The target is a rubrerythrin diiron-binding domain-containing protein from Bacillaceae, possibly just one domain of it: MYYYYSRNQQQAVDELIKQMKGAIDGEYSAVKCYEKLARMAPNDQERERILEIRNDEIKHFTELVKLYSGIFGRDPKPELIEECPDEYELGLEAAIIDEQNTVDKYLTIADHAANTAVKQFFTRAAKDEQNHAVWFLYLWIKNK

The starting design is a 67-residue minibinder: SIEEAIVEELEEQMAEIRAQIDALEAINEAAGEDLKETNIAIFELYLKKYDLGFLADQYEEIIRRRQ

The target site comprises helical residues Tyr28, Val31, Arg54, Asn55, Ile58, Lys59, Phe61, Thr62, Val65 and Lys66, plus a loop running from Asp75 to Pro78. The binder faces it mainly with helix 2, setting Phe43, Tyr46 and Leu47 against the helices and Lys49, Tyr50 and Phe54 along the loop. Every structure here, and every gain, loss or tie, is a computed estimate rather than a measurement. Each variant is made from, and compared with, the working design, meaning the best one so far.

Q: What does p.Tyr50Ile do in helix 2 of the binder?

A: It is predicted to strengthen binding and becomes the working design. Tyrosine lies against target Val65, Asp75, Pro76 and Pro78, while isoleucine keeps only Asp75 and Pro78. Binder Leu47 now reaches target Phe61, although binder Lys36 leaves target Asn55. A smaller side chain may let the helix settle more closely.

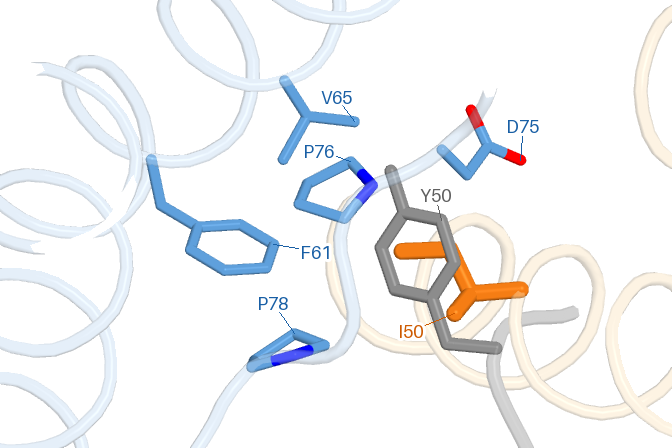
p.Tyr50Ile near target Phe61, Val65, Asp75, Pro76 and Pro78, with the old side chain gray, the new one orange and target residues blue. Throughout, dashed lines are the polar contacts of just the one model drawn; the text goes by what most predictions agree on, which may be fewer bonds.

Q: How does p.Phe54Tyr, further along helix 2, compare?

A: Predicted affinity is about the same, so the working design stands. Phenylalanine rests on target Pro76 and Lys77, whereas tyrosine only grazes Lys77, and binder Asp51 loses its salt bridge to that lysine. These loop contacts seem to contribute little.

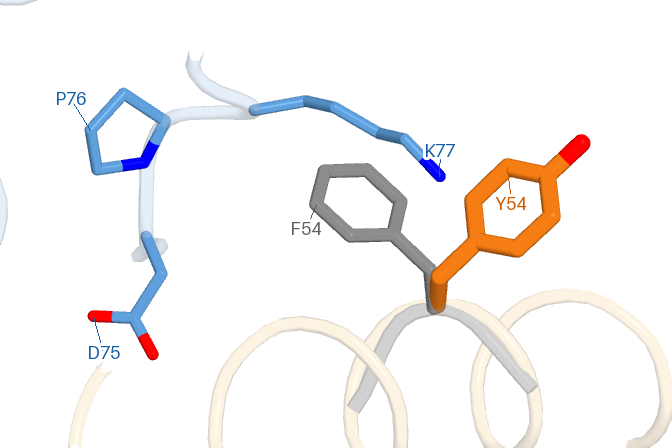
p.Phe54Tyr beside target Asp75, Pro76 and Lys77.

Q: What follows from p.Ile42Leu in helix 2?

A: Computed binding goes down sharply, and the mutation is dropped. Isoleucine only brushes target Thr62, and the leucine variant cannot be placed reliably on the target. So slight a contact does not explain the loss, though isoleucine's branching near the backbone may matter.

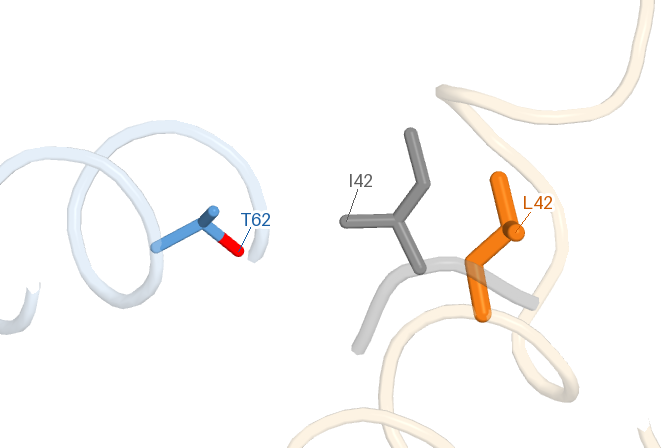
p.Ile42Leu beside target Thr62.

Q: What happens when p.Lys36Arg and p.Ile40Ala enter helix 2 together?

A: The pair is predicted to weaken binding greatly and is discarded. In the working design, binder Lys36 forms a salt bridge with target Glu52, and binder Ile40 leans on target Arg54. The variant has no dependable bound arrangement. Arginine keeps the charge while alanine removes nonpolar surface, but their effects cannot be separated.

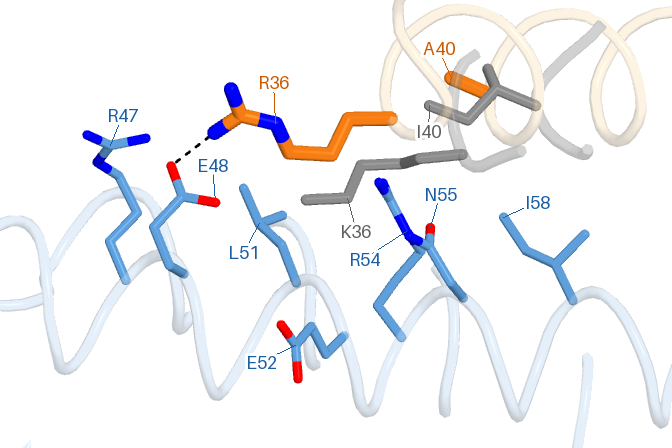
p.Lys36Arg and p.Ile40Ala with target residues including Glu52, Arg54, Asn55 and Ile58.

Q: How does the helix 2 pair p.Asp51His and p.Phe54Ser fare?

A: Computed binding is essentially unchanged, and neither mutation is kept. His51 gives up the aspartate's salt bridge to target Lys77, and Ser54 hardly reaches Lys77, where phenylalanine met both it and Pro76. Binder Asp57 pairs with Lys77 instead, perhaps compensating. Binder Phe43 also gains target Thr62, while binder Asp34 approaches the similarly negative target Glu63.

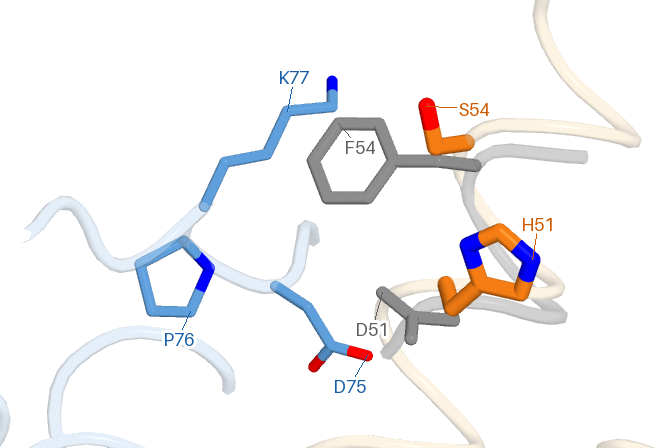
p.Asp51His and p.Phe54Ser beside target Asp75, Pro76 and Lys77.

Q: What is the effect of p.Leu47Pro with p.Ile50Gly in helix 2?

A: The modelled interface improves, and both mutations join the working design. Pro47 retains leucine's contacts with target Tyr28 and Phe61 and adds Pro78. Gly50 only skims target Asp75, Pro76 and Lys77, where isoleucine pressed against Asp75 and Pro78. Binder Phe43, Tyr46 and Lys49 gain contacts with target Lys32, Phe61 and Asp75, respectively. Proline and glycine usually destabilize helices, so a closer fit may outweigh that cost, though neither can be credited alone.

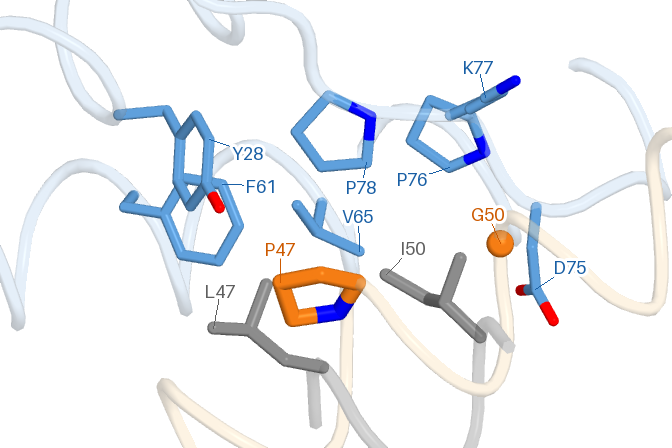
p.Leu47Pro and p.Ile50Gly with target Tyr28, Phe61, Val65 and Asp75 through Pro78.

Q: What comes of p.Glu11Asp in helix 1 plus p.Phe43Tyr in helix 2?

A: Predicted affinity falls steeply, so the working design stays. Binder Glu11 has no lasting contact with the target, whereas binder Phe43 nestles among target Tyr28, Val31, Lys32, Ile58 and Phe61. The variant's placement is uncertain. A hydroxyl could be costly in that largely nonpolar patch, but aspartate might also unsettle helix 1.

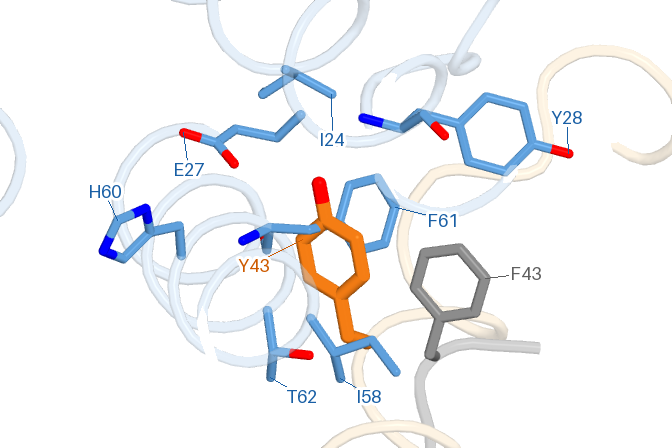
p.Phe43Tyr overlaid on the earlier design's pose, near target residues including Tyr28, Ile58, Phe61 and Thr62.

Q: What does p.Ile42Phe do in helix 2?

A: Predicted affinity is much lower, and the mutation is left behind. Isoleucine's light touch on target Thr62 gives way to a complex that cannot be modelled with confidence. Since leucine fares similarly, the position appears to need isoleucine's shape more than hydrophobicity alone.

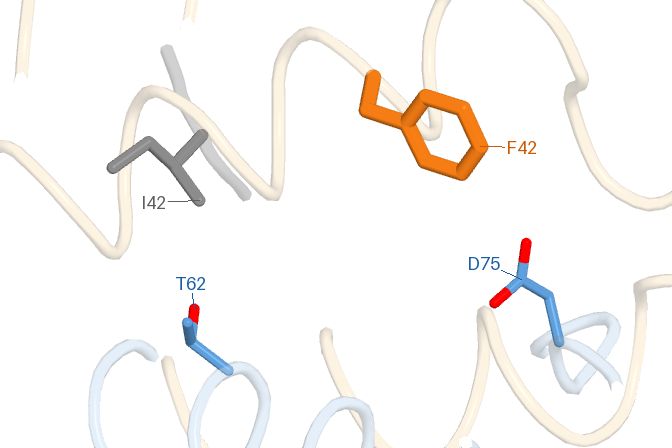
p.Ile42Phe overlaid on the earlier design's pose, with target Thr62 and Asp75.

Q: How do p.Glu44Phe and p.Asp57Glu, both in helix 2, affect the design?

A: The modelled interface deteriorates badly, and both are set aside. Binder Glu44 and Asp57 form salt bridges with target Lys32 and Arg74, respectively, and the variant finds no trustworthy position. Phenylalanine cannot make the first bridge, while glutamate keeps the charge for the second but lengthens its reach. Either change could contribute.

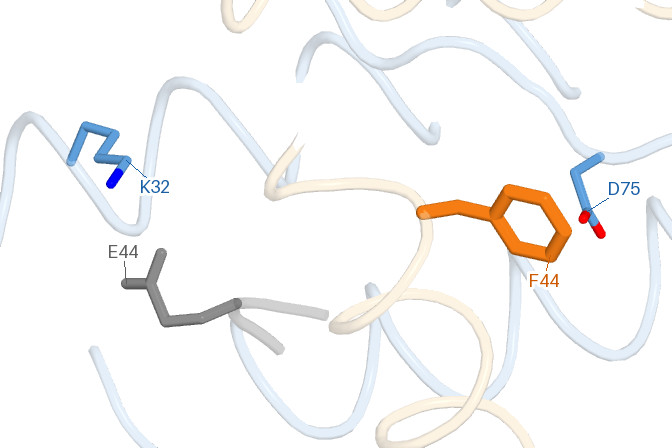
p.Glu44Phe overlaid on the earlier design's pose, with target Lys32 and Asp75.

Q: What results from p.Tyr46Met in helix 2?

A: Predicted affinity rises, and Met46 is carried forward. Methionine keeps tyrosine's contacts with target Phe61, Thr62 and Val65 and extends to Lys66. Binder Ile42 also settles against target Thr62. A flexible nonpolar chain probably follows this helical surface better than a rigid ring does.

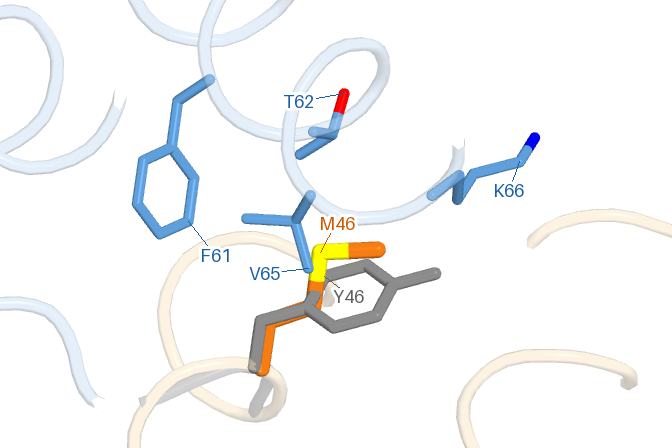
p.Tyr46Met against target Phe61, Thr62, Val65 and Lys66.

Q: What happens with p.Phe43Tyr and p.Asp51Trp together in helix 2?

A: Computed binding drops a long way, and the pair is not adopted. Tyr43 keeps phenylalanine's neighbors and adds a hydrogen bond to the backbone of target Tyr28. Trp51 trades the salt bridge with target Lys77 for packing against it and a hydrogen bond to the backbone of target Pro78. These contacts do not account for the decline. Both Tyr43 variants do poorly, which casts suspicion on the hydroxyl, but each carries another mutation.

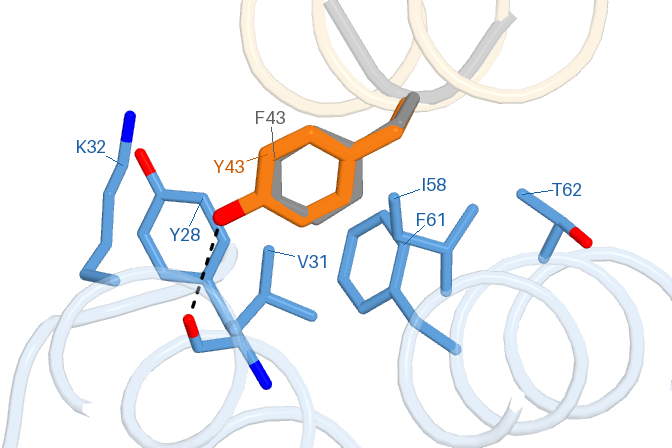
p.Phe43Tyr among target Tyr28, Val31, Lys32, Ile58, Phe61 and Thr62.

Q: Where does p.Lys36Met, in helix 2, leave the design?

A: Predicted affinity holds roughly level, and the working design keeps lysine. Both side chains lie against target Asn55. Methionine resembles lysine's hydrocarbon stem, which suggests that the positive charge is dispensable here.

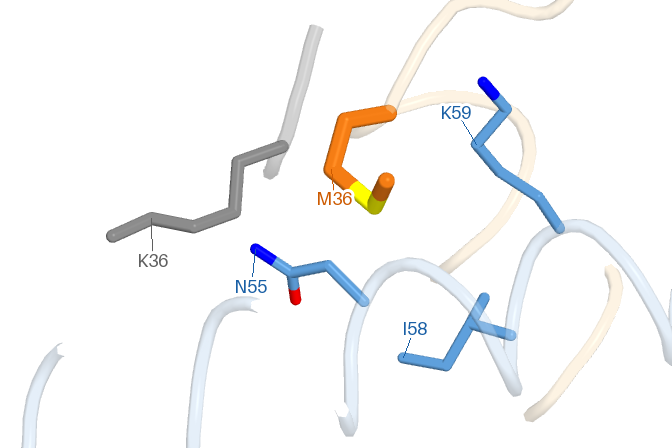
p.Lys36Met near target Asn55, Ile58 and Lys59.

Q: What is the result of p.Pro47Leu with p.Gly53Ser in helix 2?

A: Computed binding goes up, making this the working design. Leu47 meets target Tyr28, Phe61 and Pro78 just as proline does, and Ser53 reaches target Asp75, where glycine has no persistent contact. Binder Phe43 loses target Lys32, and binder Met46 loses target Lys66. The gain could reflect the new loop contact, a steadier helix, or both. Proline is evidently not needed to reach Pro78.

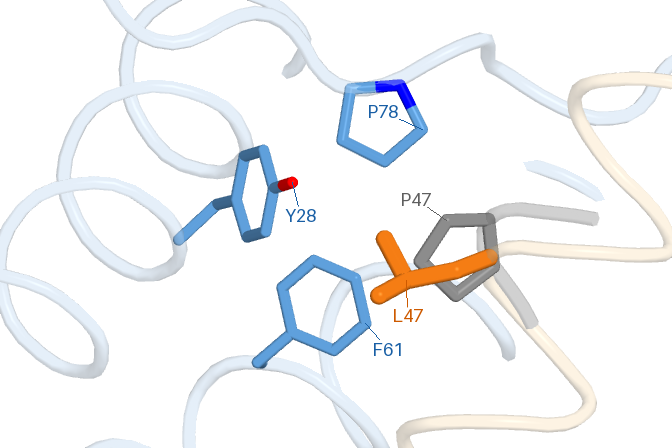
p.Pro47Leu against target Tyr28, Phe61 and Pro78.

Q: How does p.Met14Lys in helix 1 combine with p.Lys49Glu in helix 2?

A: Predicted affinity is lower, and neither mutation stays. Lys14 forms a salt bridge with target Asp75, which methionine scarcely reaches, and binder Ser53 gains a hydrogen bond to it. Glu49, however, remains against Asp75 and replaces lysine's salt bridge with a pairing of negative charges. That repulsion plausibly outweighs the gains.

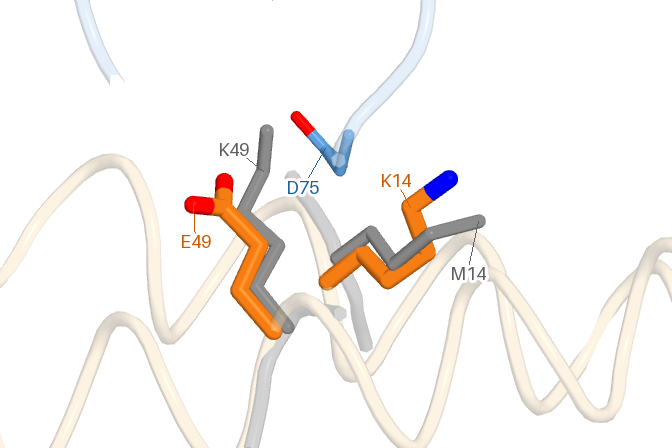
p.Met14Lys and p.Lys49Glu around target Asp75.

Q: What does p.Gly50Phe do in helix 2?

A: It is predicted to weaken binding severely, so glycine remains. Where glycine just skirts the target loop, the ring contacts target Phe61, Val65, Asp75 and Pro78. Meanwhile binder Met46 loses target Phe61, binder Leu47 loses target Pro78, and binder Lys49 stops packing against target Asp75. The ring seems to act as a wedge, gaining contacts at its neighbors' expense.

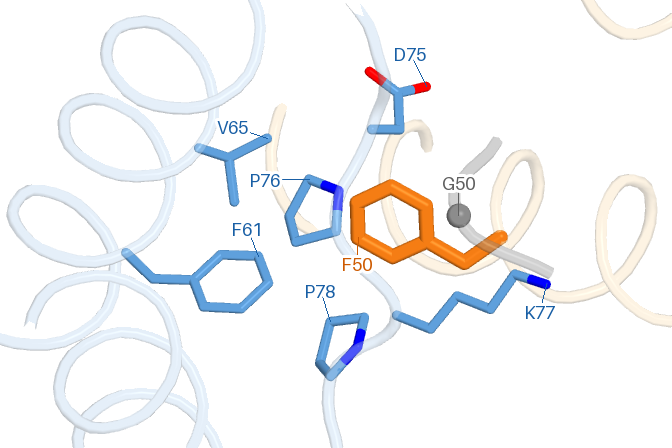
p.Gly50Phe with target Phe61, Val65 and Asp75 through Pro78.

Q: How do the helix 2 reversions p.Met46Tyr and p.Ser53Gly perform?

A: The modelled interface deteriorates, and the working design is retained. Tyr46 touches target Thr62 and Val65 but lacks methionine's contact with Phe61, and Gly53 loses serine's contact with target Asp75. This agrees with the earlier preference for Met46, but leaves serine's own contribution unresolved.

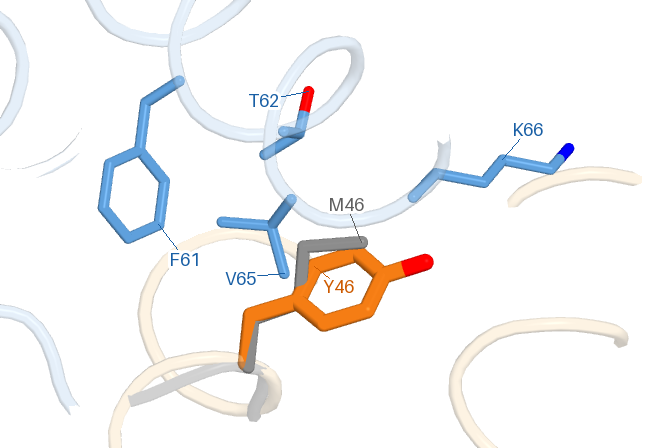
p.Met46Tyr near target Phe61, Thr62, Val65 and Lys66.

Q: What follows from p.Gly50Asp in helix 2?

A: Predicted affinity falls heavily, and the mutation is discarded. Unlike glycine, aspartate presses against target Pro76 and Pro78 and brings a negative charge near target Asp75. Binder Met46 shifts from target Phe61 to Lys66, and binder Lys49 loses its packing with Asp75. A new salt bridge from binder Lys36 to target Glu52 does not make up the difference. Crowding and repulsion probably both contribute.

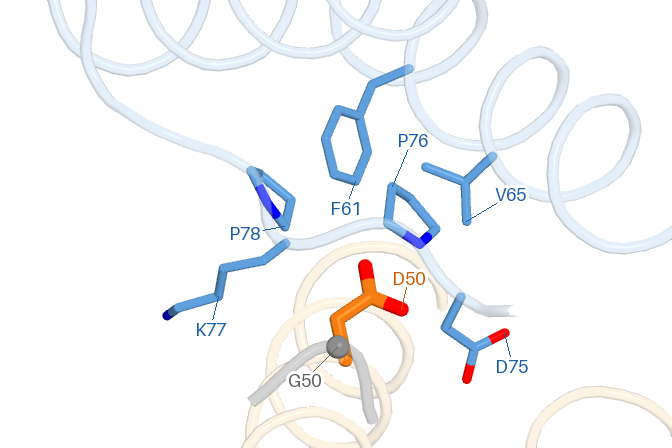
p.Gly50Asp with target Phe61, Val65 and Asp75 through Pro78.

Q: What comes of p.Met14Pro in helix 1 with p.Phe54Leu in helix 2?

A: Computed binding goes down drastically, and neither is kept. Binder Met14 grazes target Asp75 and binder Phe54 rests on target Lys77, but the variant yields no reliable complex. Because position 54 tolerates tyrosine and serine in earlier variants, proline disrupting helix 1 is the likelier cause, though it is not tested alone.

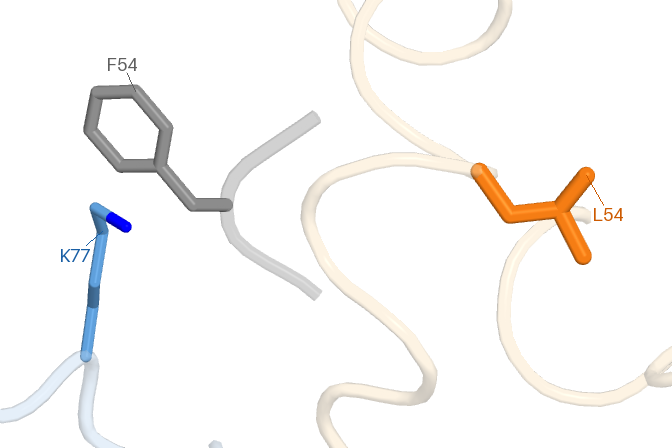
p.Phe54Leu overlaid on the earlier design's pose, beside target Lys77.

The best design overall carries p.Tyr46Met, p.Tyr50Gly and p.Gly53Ser relative to the start, with Leu47 restored. Its interface is confidently modelled, and its predicted affinity is far higher than the starting design's.

Its sequence is: SIEEAIVEELEEQMAEIRAQIDALEAINEAAGEDLKETNIAIFELMLKKGDLSFLADQYEEIIRRRQ

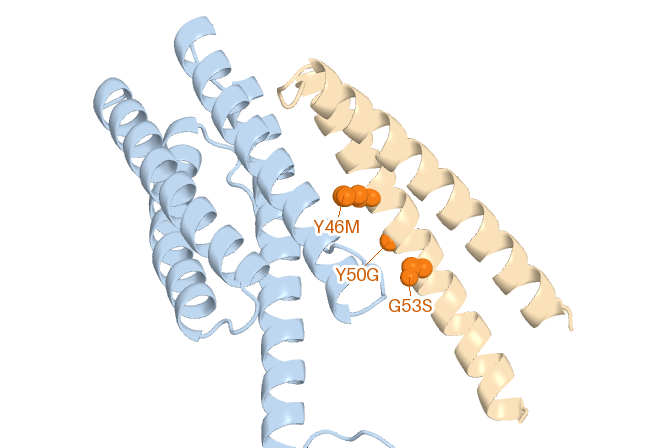
The whole final complex, with the target pale blue, the binder pale orange and side chains that differ from the start as orange spheres.

The predictions favor a binder helix with a closely fitted nonpolar face. Binder Phe43 lies among target Tyr28, Val31, Ile58 and Phe61, flexible Met46 covers target Phe61, Thr62 and Val65, and Leu47 spans target Tyr28, Phe61 and Pro78. Binder position 42, beside target Thr62, does best as isoleucine.

Along the target loop, they favor glycine at binder position 50, a positive Lys49 against target Asp75 and, less certainly, a small polar Ser53. Binder Glu25 and Asp51 make salt bridges with target Lys66 and Lys77 at the edges, and binder positions 36 and 54 accept some variety.

The predictions argue against an aromatic ring at binder position 50, leucine or phenylalanine at 42, and negative charge near target Asp75. Tyrosine at binder position 43 and proline at 14 are also suspect, though seen only in combination. For this target, added contacts appear to help only when the neighboring side chains can stay seated.